Target, a bacterial YwbE family protein: MKNEYRKNIKPGMEVEIVLKKDQATGKLTNGIVKAILTSSLHHSRGIKVKLDDGQVGRVQKILTDEIGNPLED

Starting antibody Fv, numbered sequentially along each chain: VH: EVQLVESGGGLVRPGRSLRLSCTVSGFTISEYGVSWVRQAPGKGLEWISFIGTYKSGVTKEYAASVKGRFTISRDDSKNIAYLQMNSLKTEDTAVYYCTRDEILTDRDSLWARIEVWGQGTTVTVSS VL: DIQMTQSPSSLSASVGDRVTITCRTSQDILDDLAWYQQKPGKAPKLLIFDADDLQTGVPSRFSGSGSGTVFTLTISSLQPEDFAAYYCQQYDRFPLTFGQGTRLEIK

Co-folded model of the target and the binder:
Amino acid sequence: MKNEYRKNIKPGMEVEIVLKKDQATGKLTNGIVKAILTSSLHHSRGIKVKLDDGQVGRVQKILTDEIGNPLED
Amino acid sequence: EVQLVESGGGLVRPGRSLRLSCTVSGFTISEYGVSWVRQAPGKGLEWISFIGTYKSGVTKEYAASVKGRFTISRDDSKNIAYLQMNSLKTEDTAVYYCTRDEILTDRDSLWARIEVWGQGTTVTVSS
Amino acid sequence: DIQMTQSPSSLSASVGDRVTITCRTSQDILDDLAWYQQKPGKAPKLLIFDADDLQTGVPSRFSGSGSGTVFTLTISSLQPEDFAAYYCQQYDRFPLTFGQGTRLEIK
């Protein structure tokens, strides 16, 4: 899964994350990546990020490609 | 190089006060939370206080063992944090560490992950 | 407050052994758990955060696992420098709390 590898996530990408409070429900939160918090190249639960609005969570879905364009399909 | 250096420890009588300082270098304290953690001789680690950033509302938290007696503060212009310890007891005897904490938030909560430790300063409270 | 209980409280092992230390929490803390190593006379050092995420510069023989209320730290092949005290710590909510520690000694 792309969201599990640090190389696939850059600041400026739009993502859906799971917040700490939402891990039990799986509710997703949209936002723009400000910073990558996972130091490992891979994490099985998703790369942890900070969003522009300050929220922190693990990426579940990447909504843009590496150059910021919306993903099709 | 990221460093935190505690100072102000010493030997004091019960009922007296001390102020500990946490001076940082290699980073700007304003971006991080600060905790104090202590370790009594031969014992484990005890978190005792936290102060958040101005951006996070400068939240202060205390362990029950020190609440009402200890006060945490920060002076970002000087890159320093403090722990004012009043009404000291013999059970406050410990090595005191300051820590750099990563501030973690969602919309409804704030919590902190201890990331970097100082080397500690010793406080001895004895009759 | 969240109580943290480590097991064992102490253990003896030989260089090359695989060692597992367990941390149990009184309440669900999701994955908000860290592991620290402390050598005598030194400050603690962060090994693992978020239950299973290895801190930069920490050898890959260290690994963490678990979520909820049961967590483990594993050292896959002990080295001489790994004989130390180990602490788990939750940061799910204040007050932050540590386990009582596990002392790992050379056999």

All structures and binding outcomes here were predicted computationally, and none was measured.

## Round 1

The substitution T105I replaced a small polar side chain in heavy-chain CDR-H3 with a larger hydrophobic one. The starting design had no reliable placement on the target, so the threonine's contacts were unknown. Predicted affinity was lower, and the parent sequence was retained. The variant could not be placed either, leaving no contacts to explain the drop.

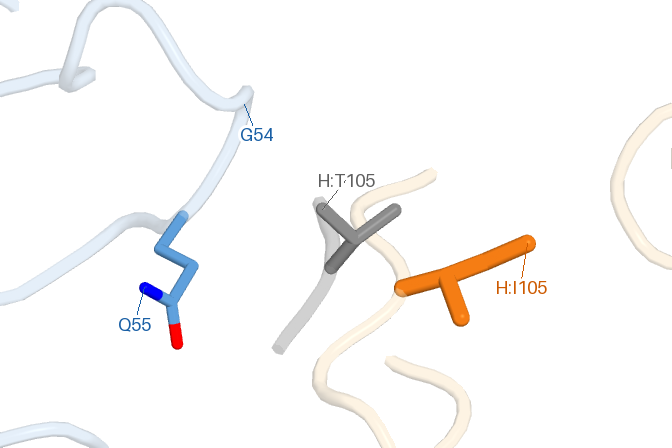
Heavy-chain T105I near target G54 and Q55, with the old side chain gray, the new one orange and target residues blue. Dashes in these pictures mark polar contacts in a single prediction; a bond that most other predictions lack is treated as absent in the text.

## Round 2

Light-chain L54N exchanged a CDR-L2 leucine, its contacts likewise unknown, for a polar amide. This was predicted to strengthen binding, and the variant became the parent sequence. A defined complex emerged, with the asparagine's backbone hydrogen-bonded to target S39. Leucine has the same backbone atoms, so the benefit may have come indirectly, through loop conformation.

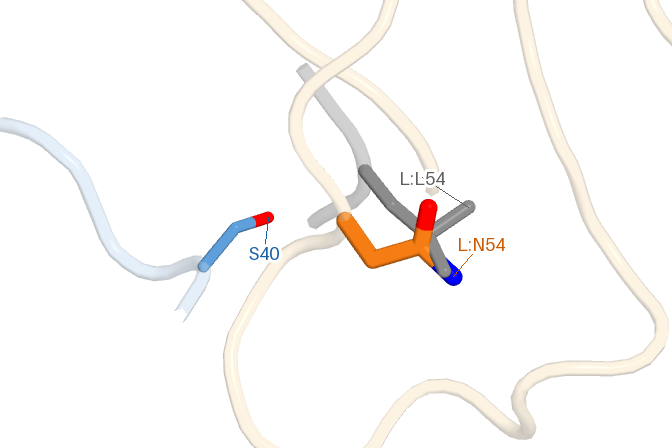
Light-chain L54N beside target S40.

## Round 3

Heavy-chain W111T removed a CDR-H3 indole that rested against target K20. Predicted affinity was much lower, and the substitution was dropped. The antibody no longer had a dependable orientation, perhaps because threonine could not replace the broad ring surface against the lysine.

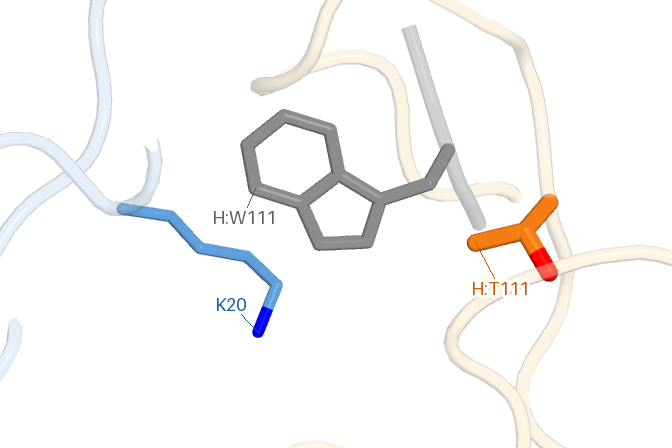
Heavy-chain W111T beside target K20.

## Round 4

Heavy-chain R107N was combined with light-chain D31N/D50F. The arginine had touched and hydrogen-bonded to target Q55. Light-chain D31 had formed salt bridges with target R45 and R58, and light-chain D50 with target K48 and R58. The set was predicted to be very damaging and was discarded. No credible complex remained. Removing two carboxylates from a basic patch was a plausible cause, although the individual effects were not separated.

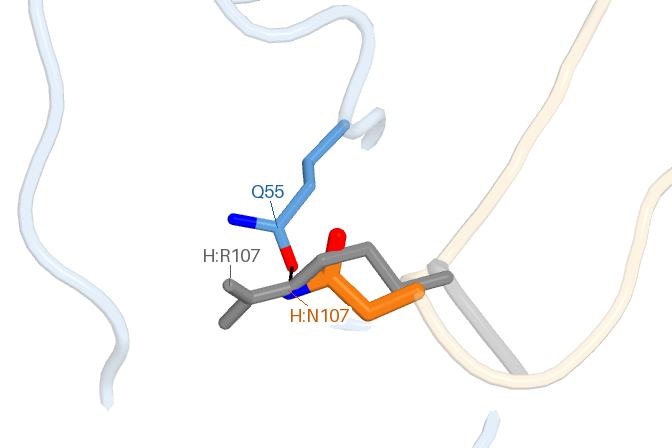
Heavy-chain R107N beside target Q55.

## Round 5

Heavy-chain T105A trimmed a residue that shared a backbone-to-backbone hydrogen bond with target V56. Predicted affinity was higher, and alanine was carried forward. That bond persisted, while neighboring heavy-chain D106 lost one to the backbone of target K21. The contacts did not explain the gain, but together with the isoleucine result it suggested a preference for a small side chain.

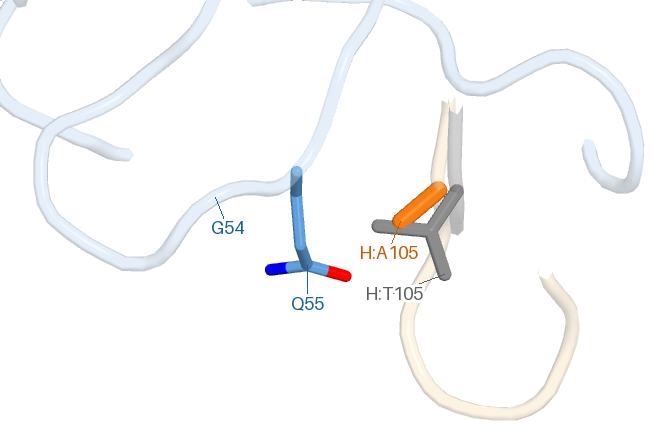
Heavy-chain T105A near target G54 and Q55.

## Round 6

Heavy-chain R113Q neutralized a CDR-H3 residue that only grazed target L37. The substitution was predicted to be tolerated, with affinity about unchanged, and the parent sequence kept arginine. Glutamine made no persistent target contact, suggesting that neither the glancing touch nor the charge contributed much.

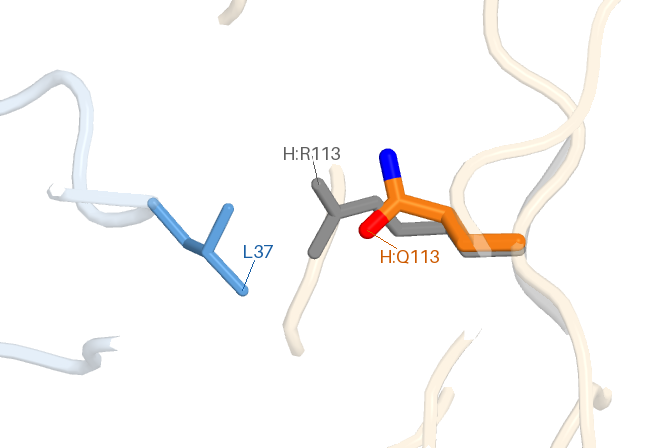
Heavy-chain R113Q near target L37.

## Round 7

Heavy-chain A105D put a carboxylate on the residue whose backbone paired with target V56. It was predicted to weaken binding greatly, so alanine stayed. The variant had no well-defined binding mode. A larger, charged group probably fitted poorly where the two backbones came together.

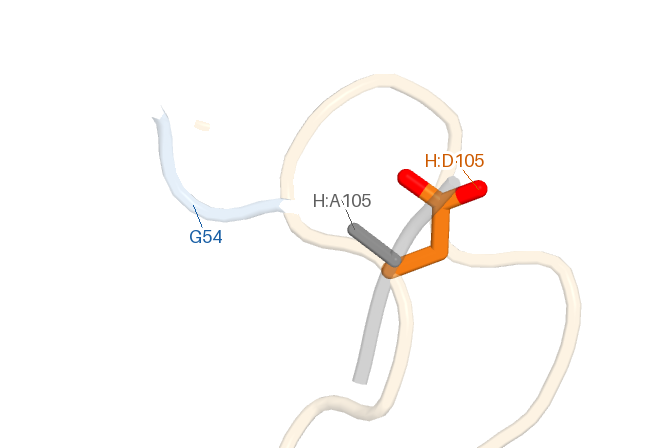
Heavy-chain A105D near target G54.

## Round 8

Light-chain D31H replaced the CDR-L1 aspartate that lay against target R45 and formed salt bridges with it and target R58. The change was predicted to be advantageous and entered the parent sequence. Histidine still leaned on target R45, without either salt bridge. Light-chain D50 and D52 also lost their packing against target K48 and H43, respectively. An imidazole lying against arginine may have outweighed these losses, and negative charge appeared dispensable here.

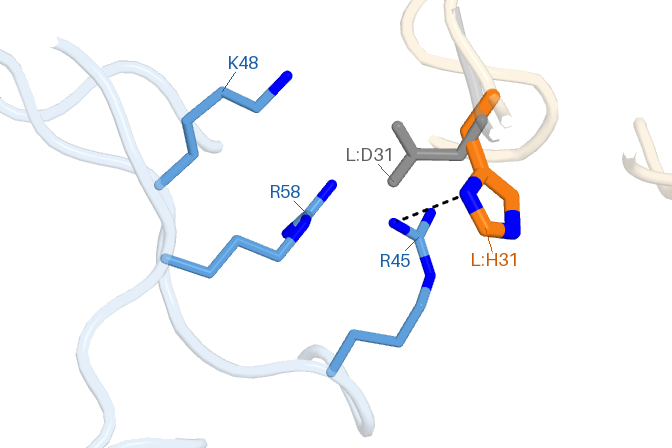
Light-chain D31H with target R45, K48 and R58.

## Round 9

Heavy-chain R107D/A112I was tested with light-chain D32E. Heavy-chain R107 had a salt bridge to target D22, a backbone hydrogen bond to target Q55 and contact with target K21, despite the nearby positive charges of that lysine and target K27. Heavy-chain A112 had no lasting contact, while light-chain D32 paired with target K20. Predicted affinity was far lower, and none of the changes was kept. The complex became too uncertain to show which was responsible.

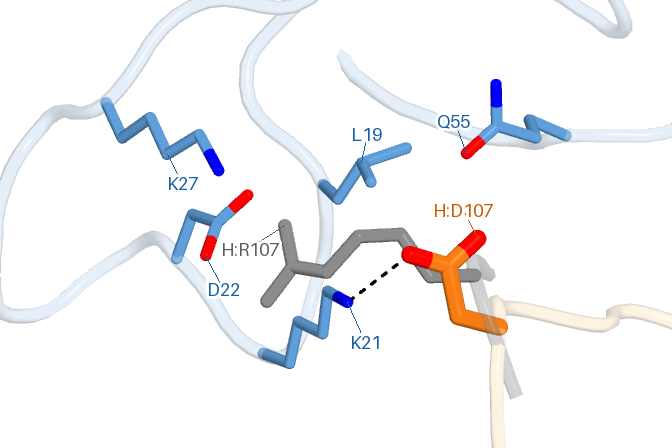
Heavy-chain R107D among target L19, K21, D22, K27 and Q55.

## Round 10

Heavy-chain R107D was next made alone, reversing the charge that paired with target D22. It was predicted to be severely damaging and was rejected. Again no trustworthy placement emerged, so this substitution could have sufficed for the previous round's loss. Although two target lysines were close, aspartate probably repelled target D22 and lacked arginine's reach.

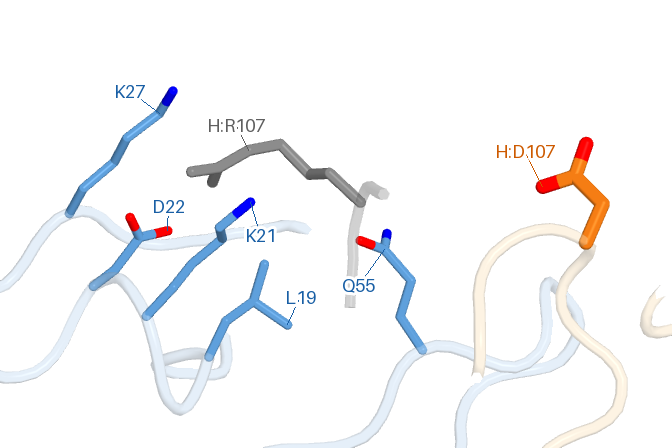
Heavy-chain R107D laid onto the parent sequence's pose, with target K21, D22, K27 and Q55.

## Round 11

Heavy-chain D106N removed the charge from a CDR-H3 residue nestled against target L19 and K21. Binding was predicted to weaken sharply, and aspartate was retained. Asparagine still touched target L19 and gained a hydrogen bond to the backbone of target V56, but lost contact with the lysine. Since the two side chains are similar in size, attraction to target K21 likely mattered more than the added bond.

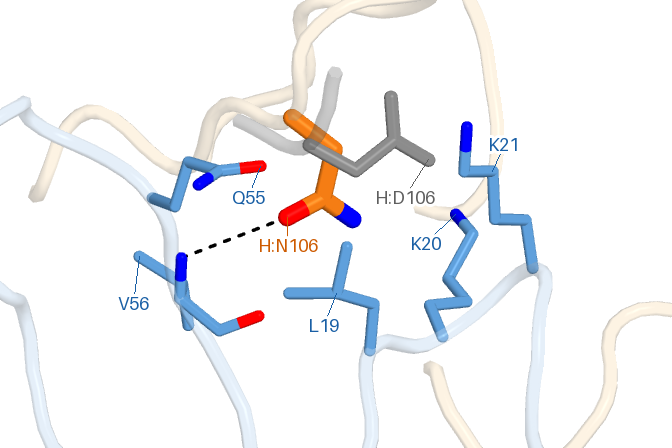
Heavy-chain D106N with target L19, K21 and V56.

## Round 12

Heavy-chain A105N/D106Y was joined by light-chain D92Q in CDR-L3. The alanine had paired with the backbone of target V56, and heavy-chain D106 had touched target L19 and K21. Light-chain D92 had held target K20 through a salt bridge and a backbone hydrogen bond. Predicted affinity was much lower, leaving the parent sequence unchanged. No reliable interface was obtained. Crowding in CDR-H3 and the loss of two acids near lysines could each have contributed.

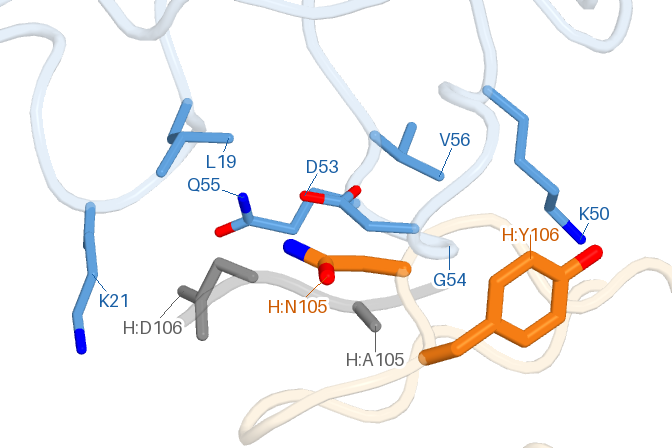
Heavy-chain A105N/D106Y laid onto the parent sequence's pose, with target L19, K21, G54 and V56.

## Round 13

Heavy-chain R113I placed a branched hydrophobic residue where arginine brushed target L37. This was predicted to be highly damaging and was not adopted. The antibody could no longer be positioned with certainty. Because glutamine had been tolerated, the likelier cause was isoleucine distorting the base of CDR-H3, rather than the loss of arginine.

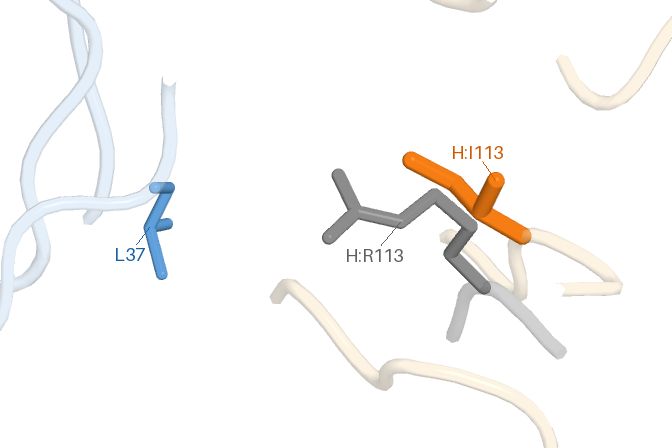
Heavy-chain R113I near target L37.

## Round 14

Heavy-chain G57V in CDR-H2 accompanied light-chain L30K/D32E in CDR-L1. The glycine had no consistent target contact, the leucine lay against target K20, and the aspartate formed a salt bridge with that lysine. Predicted affinity was far higher, and all three substitutions entered the parent sequence.

Valine made no stable contact, and light-chain K30 still touched target K20. Light-chain E32 now lay along target K20 and formed its salt bridge with target K48. Elsewhere, heavy-chain Y54 met target G54, heavy-chain D106 regained its hydrogen bond to the backbone of target K21, and light-chain D50 settled against target K48 again. Heavy-chain K55 was no longer near the like charge of target K34, while heavy-chain D108 lost a salt bridge to target K21. Glutamate's extra reach may have helped, but no substitution was tested alone.

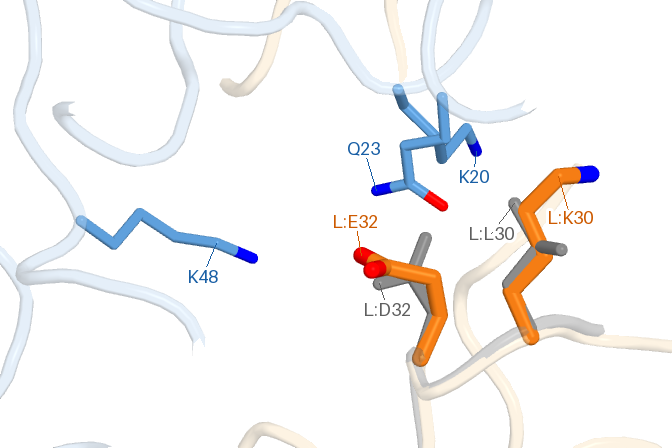
Light-chain L30K/D32E with target K20, Q23 and K48.

## Round 15

Heavy-chain D106H replaced an aspartate that touched target L19 and now held target K21 by both a salt bridge and a hydrogen bond to its backbone. The substitution was predicted to weaken binding substantially and was discarded. No convincing complex formed in the model. As with asparagine, losing the negative charge was the likely cost, possibly compounded by the ring's bulk.

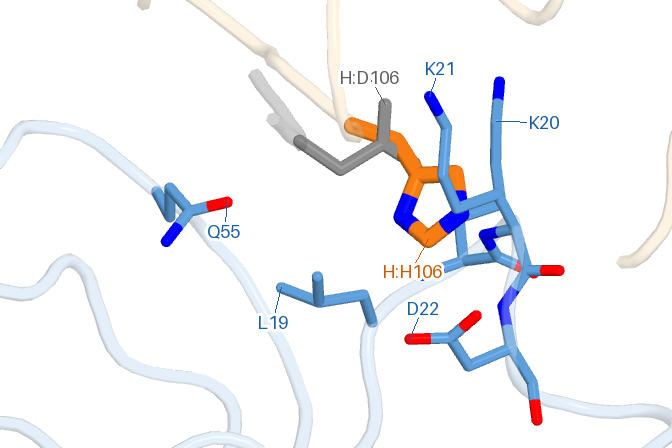
Heavy-chain D106H laid onto the parent sequence's pose, with target L19, K20, K21 and D22.

## Round 16

Heavy-chain E102D/D106T/R107N altered three CDR-H3 residues. These had formed salt bridges with target K50, K21 and D22, respectively, and the glutamate had also touched target L37. Predicted affinity was far lower, so the parent sequence stood.

The shorter aspartate kept the bridge to target K50 but no longer reached target L37. Threonine kept only packing against target L19 and K21, and asparagine only the backbone hydrogen bond to target Q55. Heavy-chain D108 picked up a salt bridge to target K21, and heavy-chain Y54 a hydrogen bond to the backbone of target D53. These gains apparently could not offset the combined losses.

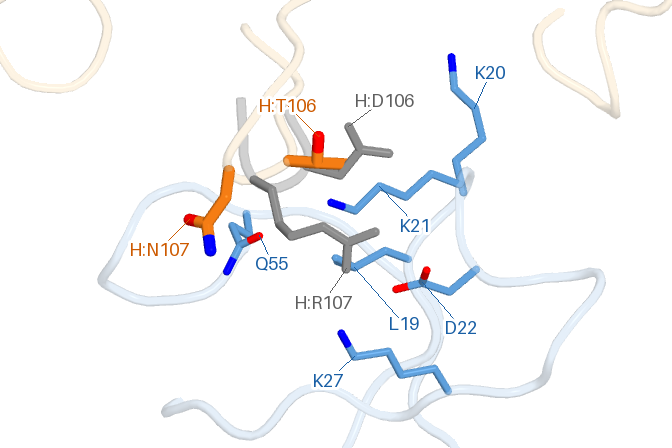
Heavy-chain D106T/R107N with target L19, K21, D22 and Q55.

## Resulting design

The best design came from round 14 and had far higher predicted affinity than the start. It carried heavy-chain G57V/T105A and light-chain L30K/D31H/D32E/L54N.

Final sequence: VH: EVQLVESGGGLVRPGRSLRLSCTVSGFTISEYGVSWVRQAPGKGLEWISFIGTYKSVVTKEYAASVKGRFTISRDDSKNIAYLQMNSLKTEDTAVYYCTRDEILADRDSLWARIEVWGQGTTVTVSS VL: DIQMTQSPSSLSASVGDRVTITCRTSQDIKHELAWYQQKPGKAPKLLIFDADDNQTGVPSRFSGSGSGTVFTLTISSLQPEDFAAYYCQQYDRFPLTFGQGTRLEIK

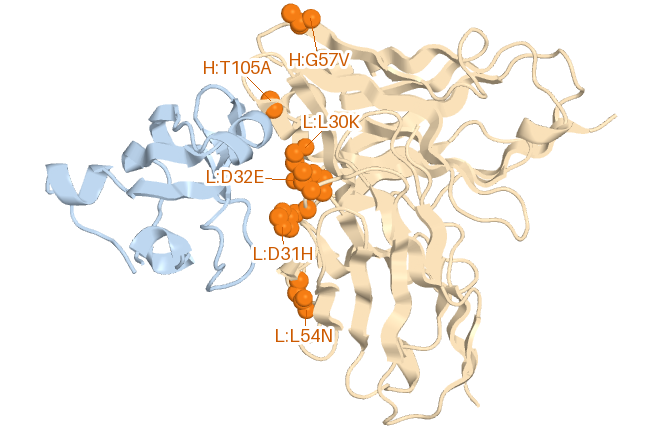
The final complex, with the target pale blue, the binder pale orange and side chains that differ from the start as orange spheres.

The predictions favored well-placed acids against this largely basic surface. Heavy-chain E102 and D106 paired with target K50 and K21, while light-chain E32, D50, D52 and D92 together engaged target K20, R45, K48 and R58. Extra negative charge was not always favored: heavy-chain position 107 preferred arginine opposite target D22, and light-chain position 31 preferred histidine, which in the final model also hydrogen-bonded to target R45.

For shape, the models favored a small alanine at heavy-chain 105, where the backbone paired with target V56, and a large aromatic at heavy-chain 111 against target K20. Light-chain F49, D53 and N54 held the target's S39–S40 loop through packing and hydrogen bonds. The predictions argued against bulk or negative charge at heavy-chain 105 and, on the same chain, against neutralizing D106, reversing the charge of R107, shrinking W111 or placing isoleucine at 113.